Changing a minibinder against a HicB-like antitoxin

The target is a HicB-like antitoxin domain-containing protein from Bacillota.

Target sequence: MGKIFYPAVFHPEDDGGYSVDFPDLLGCVTEGDTLEEAMAMAEDALGIYLYTLKEDKEEASAPSSPADIKVGGRDFVTLIEYDEVAYLKRTDSHAVKKTLTIPAWMDVLAKEHNLNFSNVLQNAIRRELNLA

Starting binder sequence: MRKKYKIRLKIRKKLTDEQIKRMLKTLGRNLFLLVDPKAKLSSIKVKIEKKDGSWIAYANDILEIKLEPNGKIKARLEERR

Co-folded model of the target and the binder:
Amino acid sequence: MGKIFYPAVFHPEDDGGYSVDFPDLLGCVTEGDTLEEAMAMAEDALGIYLYTLKEDKEEASAPSSPADIKVGGRDFVTLIEYDEVAYLKRTDSHAVKKTLTIPAWMDVLAKEHNLNFSNVLQNAIRRELNLA
Amino acid sequence: MRKKYKIRLKIRKKLTDEQIKRMLKTLGRNLFLLVDPKAKLSSIKVKIEKKDGSWIAYANDILEIKLEPNGKIKARLEERR
């Protein structure tokens, strides 16, 4: 699981702000009153869009190369980062119940050693996915 | 906390009804987080209806987003007392 980058088109507005859309992600739009704000808002919009698609079990279009995106006038393209792990940690930190089965001999030994099943499972998931 | 709730966006591409619903759900969540930055994303409920050629979405019953037939998007926050 790594970082992924989507190109976003920034449209300078007459009031000094920017409107932003993502060519590969129809309906992923935002704006900001300054470039710095618009960049931050684009990052948030991208994360919310991709999270919502995954929640709805839909697939996102693959990112285009920024070199393939045609812009006119004063518009420009920049890459906006999505880091799924960081985003999930921020937005979905709540606990979820899982019903599992394990061999009885494992259960006996785990209980004898007072293992916390939730902690053991979480550490194993972190190792399998190379998470911190 | 103060407001930057006025937004003027225009959809430049023709979208299907399902694509519009997806856009309004995600946009509604995005804009609602400006209202309540501490809201949990999955708890933001977006109700969407089609009315008189427009689409109207309500995020958590207080943030209205309207997509007009010409592609313009408007957002309004209902005032709390």

All structures and binding effects here are computed rather than measured, and they may be mistaken.

1. Q: The starting binder is the first parent, meaning the best design so far. Its M23, in the first helix, rests against target G27. What does M23→I do? A: The change is predicted to be damaging. I23 touches target L26 as well as G27, but binder R12 loses target H11 and binder L27 loses target V29. A side chain branched near the backbone may fit here less easily than flexible methionine.

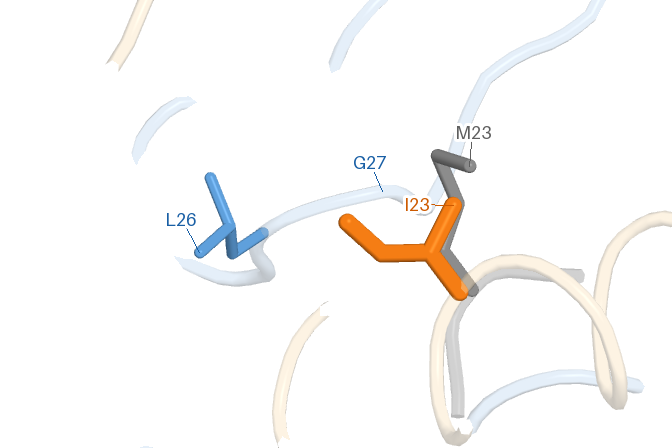
M23→I beside target L26 and G27, with the old side chain gray, the new one orange and target residues blue. Here and below, any dashes link polar atoms that lie close in one sampled model; the text follows the consensus of the predictions, so the two can differ.

2. Q: Binder L9 sits in a loop and lies against target V29 and T30. How does L9→E fare? A: It is predicted to be severely damaging. No reliable binding arrangement emerges, so there are no new contacts to read. The likely trouble is that a charged carboxylate replaces a hydrocarbon group that covers the target's valine.

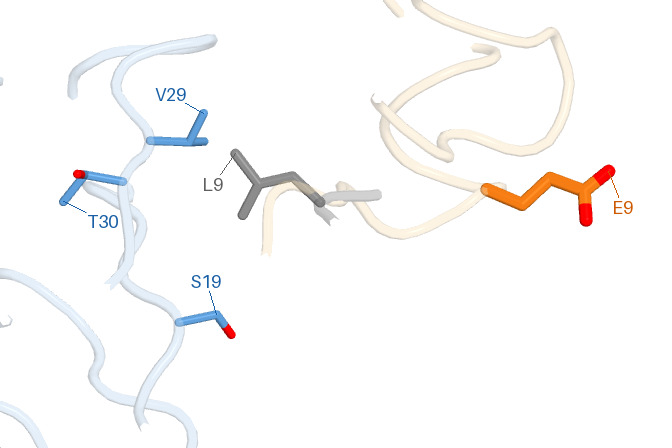
L9→E laid onto the parent's pose, with target S19, V29 and T30.

3. Q: The binder's loop residue S42 only grazes target Y51 and E55. What follows from S42→R? A: The prediction is that this is damaging. R42 leans on Y51 and hydrogen-bonds to it, but forms no salt bridge with E55, and binder L27 loses target V29. The new bond may not repay the cost of fitting a long side chain into this loop.

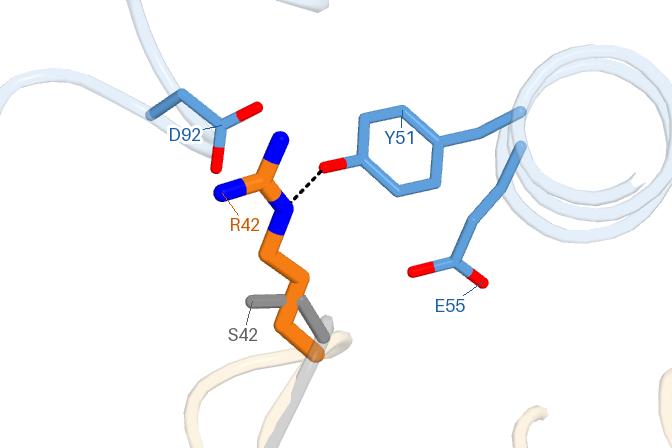
S42→R with target Y51, E55 and D92.

4. Q: Binder Q19, in the first helix, makes only faint contact with target L26. What happens with Q19→R? A: This design is predicted to suffer severe damage. The binder adopts a different pose, in which R19 forms salt bridges with target E31, D33 and E37. The arginine may favor this acidic patch at the expense of the original interface, so attractive new contacts can belong to a poorer complex.

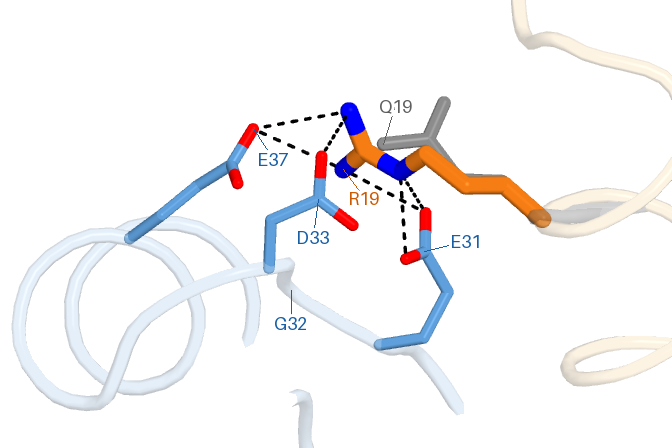
Q19→R with the parent laid onto the new pose, showing target E31, G32, D33 and E37.

5. Q: And if the same glutamine, at the edge of target L26, is shortened by Q19→A? A: The change is predicted to be tolerated, with no real gain or loss, and the parent stays. A19 has no lasting contact with the target, which suggests that glutamine contributes little here. Binder L27 also loses target V29, so that loss alone is a weak explanation for the damage in designs 1 and 3.

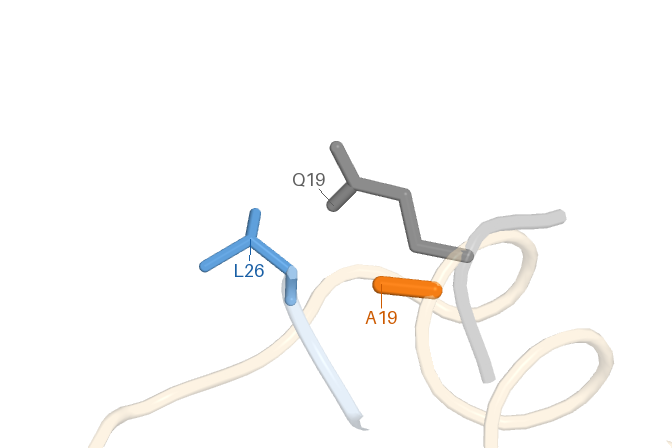
Q19→A beside target L26.

6. Q: In the binder's first helix, Q19 grazes target L26, R29 hydrogen-bonds to target T52 and pairs with E55, and N30 lies against target A45 and I48. What comes of Q19→M + R29→H + N30→I? A: Together they are predicted to be damaging. M19 meets L26, H29 trades the arginine's polar bonds for contact with I48, and I30 keeps A45 and I48. Binder R22 gains a hydrogen bond to target T52, while binder T26 loses touch with it. With these changes made at once, none can be singled out.

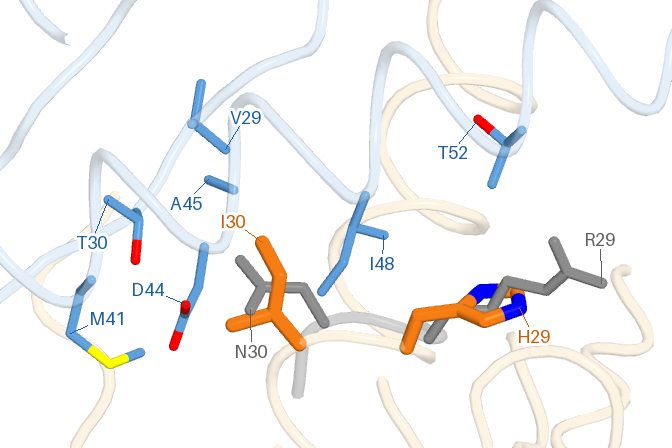
N30→I and R29→H among target V29, T30, M41, D44, A45, I48 and T52.

7. Q: Binder L9 covers target V29 and T30. What is the effect of L9→V, which keeps the side chain hydrophobic? A: Even this change is predicted to be severely damaging. The pose shifts, and V9 touches target S19, D21 and V29 but not T30. Binder R8 gains a salt bridge with target E13, but binder R12, R22 and K25 lose their packing with target H11, L53 and T52, respectively. Read alongside design 2, this suggests that the position needs leucine's reach as well as its nonpolar character.

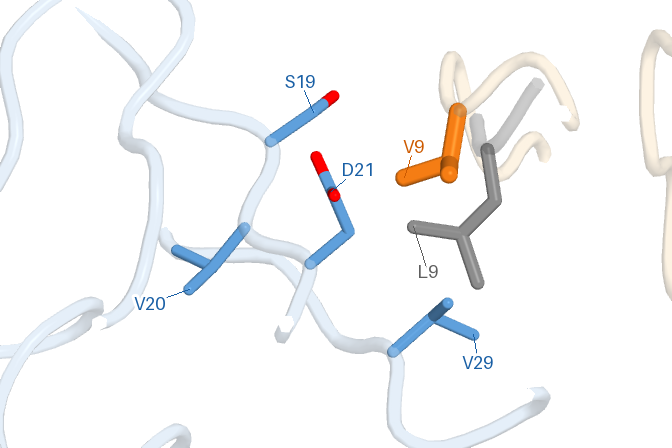
L9→V with the parent laid onto the new pose, showing target S19, V20, D21 and V29.

8. Q: Binder R22, in the first helix, lies along target Y49 and L53 and forms a salt bridge with E58. How does R22→K compare? A: The swap is predicted to be severely damaging. K22 keeps the salt bridge but loses Y49 and L53, and the pose shifts. Binder K25 and R29 come away from target T52, and R29 also loses target E55. Positive charge seems insufficient here, and arginine's broad, flat end may matter more as a packing surface.

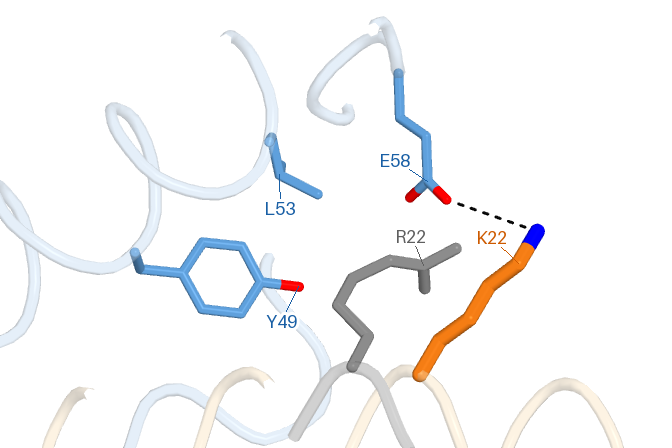
R22→K with target Y49, L53 and E58.

9. Q: Binder S42 is in slight contact with target Y51 and E55. What does S42→V bring? A: It is predicted to be damaging. V42 settles against Y51 and no other contact is lost, so the contacts do not explain the result. Since arginine also does worse, small, polar serine may simply suit the shape of this loop.

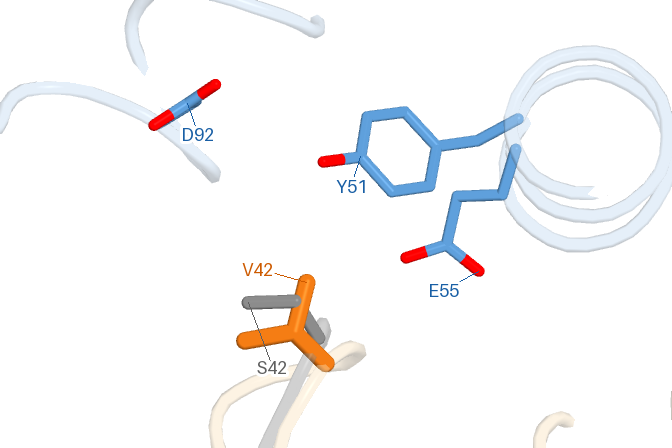
S42→V with target Y51, E55 and D92.

10. Q: Binder L15, in the loop before the first helix, touches target L26. What is expected of L15→R? A: The change is predicted to be severely damaging, and the complex has no dependable pose. A leucine pair keeps water off both side chains, and a charged arginine probably cannot fill that role. L15 may also help support the binder's own fold.

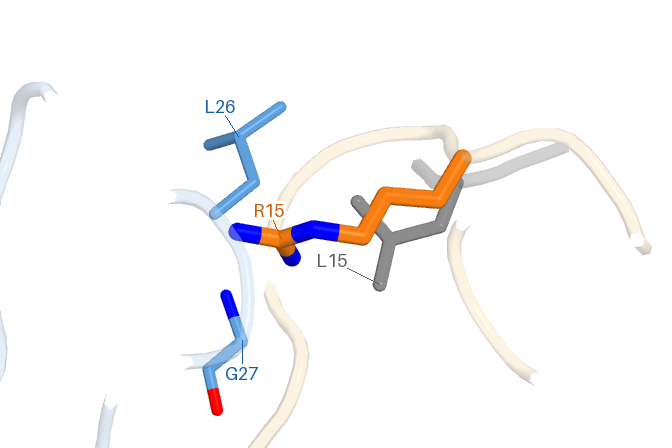
L15→R laid onto the parent's pose, with target L26 and G27.

11. Q: Binder M23 rests against target G27. Where does M23→N lead? A: This replacement is predicted to be damaging. N23 keeps G27 and hydrogen-bonds to the backbone of target L26 and to Y49, while binder L27 loses target V29. Those bonds may only replace ones the amide would make with water. Both isoleucine and asparagine fall short, which points to a preference for methionine's long, unbranched, nonpolar chain.

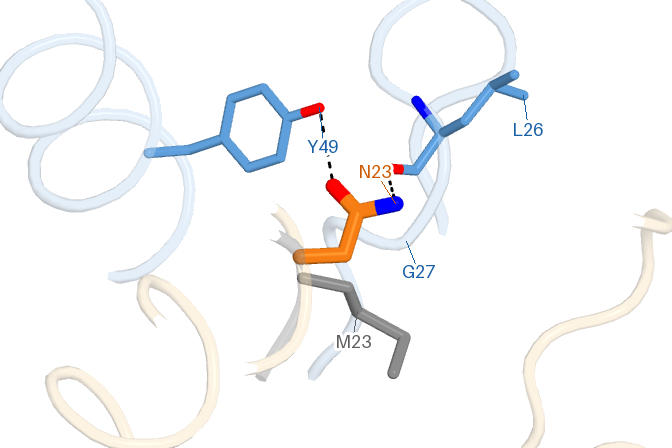
M23→N with target L26, G27 and Y49.

12. Q: Binder R29 hydrogen-bonds to target T52 and forms a salt bridge with E55. What does R29→L do on its own? A: It is predicted to be advantageous, and this design becomes the parent. L29 lies against target I48. Binder R22 gains hydrogen bonds to the side chain and backbone of target T52, while binder K25 loses its salt bridge with target D56. Leucine suits both a helix and a nonpolar neighbor, which may outweigh the lost polar bonds. H29 also reaches I48 in design 6, but it is more polar and comes with other changes.

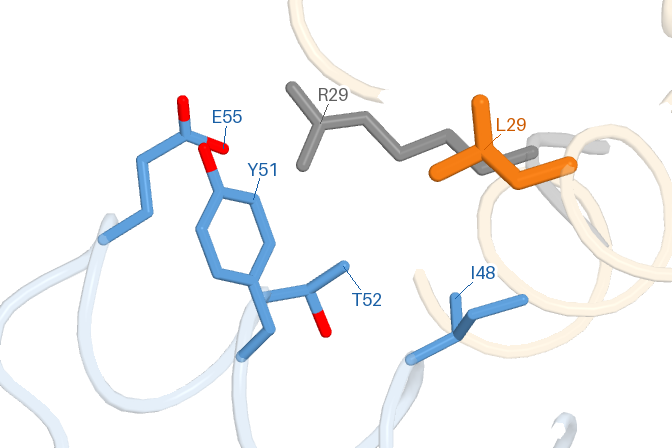
R29→L with target I48, Y51, T52 and E55.

13. Q: In the new parent, binder R22 lies along target Y49 and L53, hydrogen-bonds to T52, and pairs with D56 and E58. How does R22→F turn out? A: It is predicted to be tolerated, about level with the parent, so R22 stays. F22 covers Y49, T52 and L53 without any of the polar bonds. Binder L15 regains target L26, while binder M23 loses target V29 and binder K25 loses target E55. Phenylalanine keeps the packing that lysine loses, which supports the idea that a broad side chain counts for more than charge here.

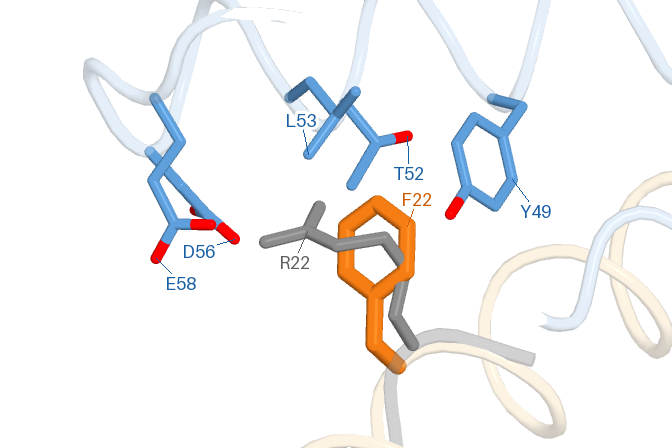
R22→F with target Y49, T52, L53, D56 and E58.

14. Q: Binder L27, in the first helix, touches target V29. What results from L27→F? A: The change is predicted to be advantageous and is carried forward. F27 meets target T30 instead. Binder R8 now touches target G17, and binder L9 forms a backbone hydrogen bond with target E31. The larger ring may fill the space beside the target's strand better and help seat the binder's loop along it.

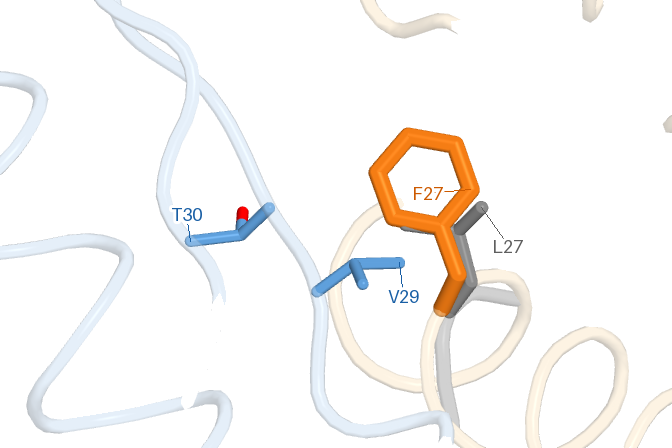
L27→F beside target V29 and T30.

15. Q: Binder N30 now hydrogen-bonds to target T30 and the backbone of M41, and touches A45. What difference does N30→Q make? A: The longer amide is predicted to be tolerated, with essentially no change, and the parent is kept. Q30 retains those contacts, adds a hydrogen bond to target D44, and nestles against M41 and I48. Why these additions bring no gain is unclear, though ordering a more flexible side chain may offset them.

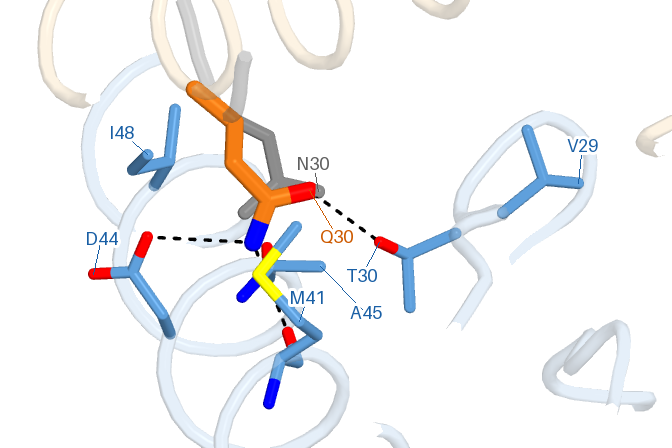
N30→Q among target V29, T30, M41, D44, A45 and I48.

16. Q: In the binder's loop, R8 touches target E13, G17 and E31, pairs with D15 and D33, and hydrogen-bonds to E31 and G32 through backbone atoms. Binder K13 grazes target L26, and binder N30 contacts target T30, M41 and A45. What does R8→S + K13→Q + N30→Q do? A: The combination is predicted to be advantageous, making it the new parent. S8 keeps only faint contacts. Q13 lies against target D21 and L26 and hydrogen-bonds to the backbone of F22 and G27, and Q30 behaves as in design 15. Binder L15 gains target L26 and G27, while binder I7 loosens from target E31 and binder L9 loses its backbone bond there. N30→Q alone is neutral, so the gain probably involves the loop changes. Q13's backbone bonds are a plausible source, but no design isolates them.

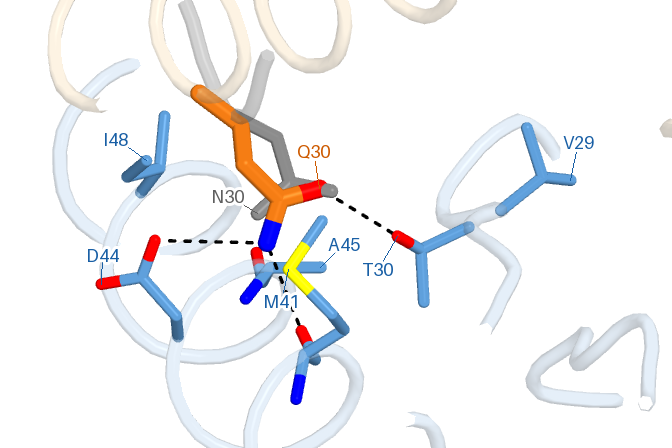
N30→Q in the combined design, among target V29, T30, M41, D44, A45 and I48.

17. Q: The binder's loop residues I7 and S42 brush target E31 and Y51, respectively, and binder R22 engages target Y49, T52, L53, D56 and E58. What happens with I7→P + R22→Q + S42→F? A: The set is predicted to be severely damaging and is not kept. P7 meets E31, and F42 meets Y51 and E55. Q22 keeps Y49 and a hydrogen bond to T52 but loses L53 and the salt bridges. Binder K25 loses target E55, and binder Q30 loses its bond to target D44. Earlier designs cast suspicion on positions 22 and 42, and proline restricts the backbone, but the blame cannot be divided.

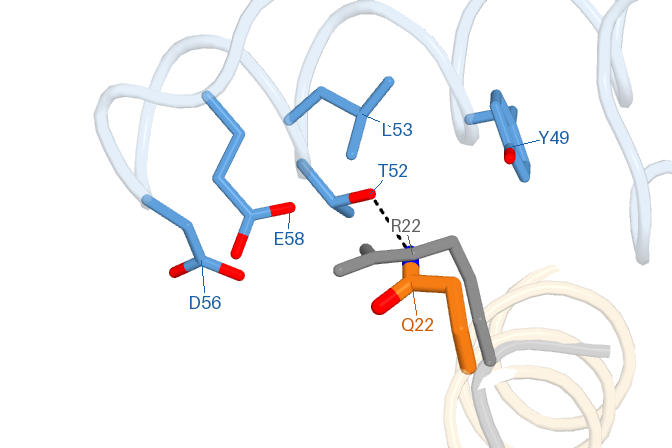
R22→Q with target Y49, T52, L53, D56 and E58.

The best design overall is design 16. It carries R8→S + K13→Q + L27→F + R29→L + N30→Q, has a confidently modelled interface, and is predicted to bind far better than the starting binder.

Final binder sequence: MRKKYKISLKIRQKLTDEQIKRMLKTFGLQLFLLVDPKAKLSSIKVKIEKKDGSWIAYANDILEIKLEPNGKIKARLEERR

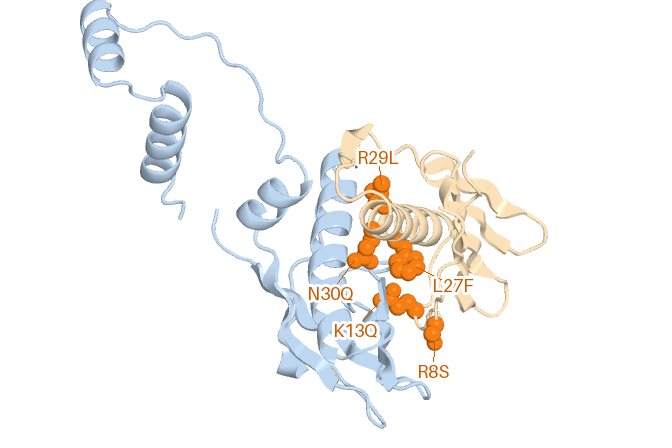
The final complex, with the target pale blue, the binder pale orange and the side chains that differ from the start as orange spheres.

The predictions favor a binder that covers two largely nonpolar surfaces of this target. Along target L26, G27, V29 and T30, they favor leucine at binder positions 9 and 15, methionine at 23 and phenylalanine at 27. Glutamine at binder position 13 can bond to the target's backbone here, though its benefit is seen only in combination.

On the target helix that bears I48, Y49, T52 and L53, the predictions favor a broad side chain at binder position 22, either arginine or phenylalanine, and leucine at 29. Asparagine and glutamine do about equally well at 30. Binder T26 and L41 also lie against this helix, but no design changes them. At the margins, position 19 accepts alanine, and serine does best among the residues tried at 42.

The predictions argue against glutamate or valine at binder position 9, arginine at 15 or 19, lysine at 22, isoleucine or asparagine at 23, and arginine or valine at 42. Although the target is rich in acidic residues, the modelled gains all come with fewer positive charges or a larger nonpolar side chain, and close packing appears to matter more than extra salt bridges.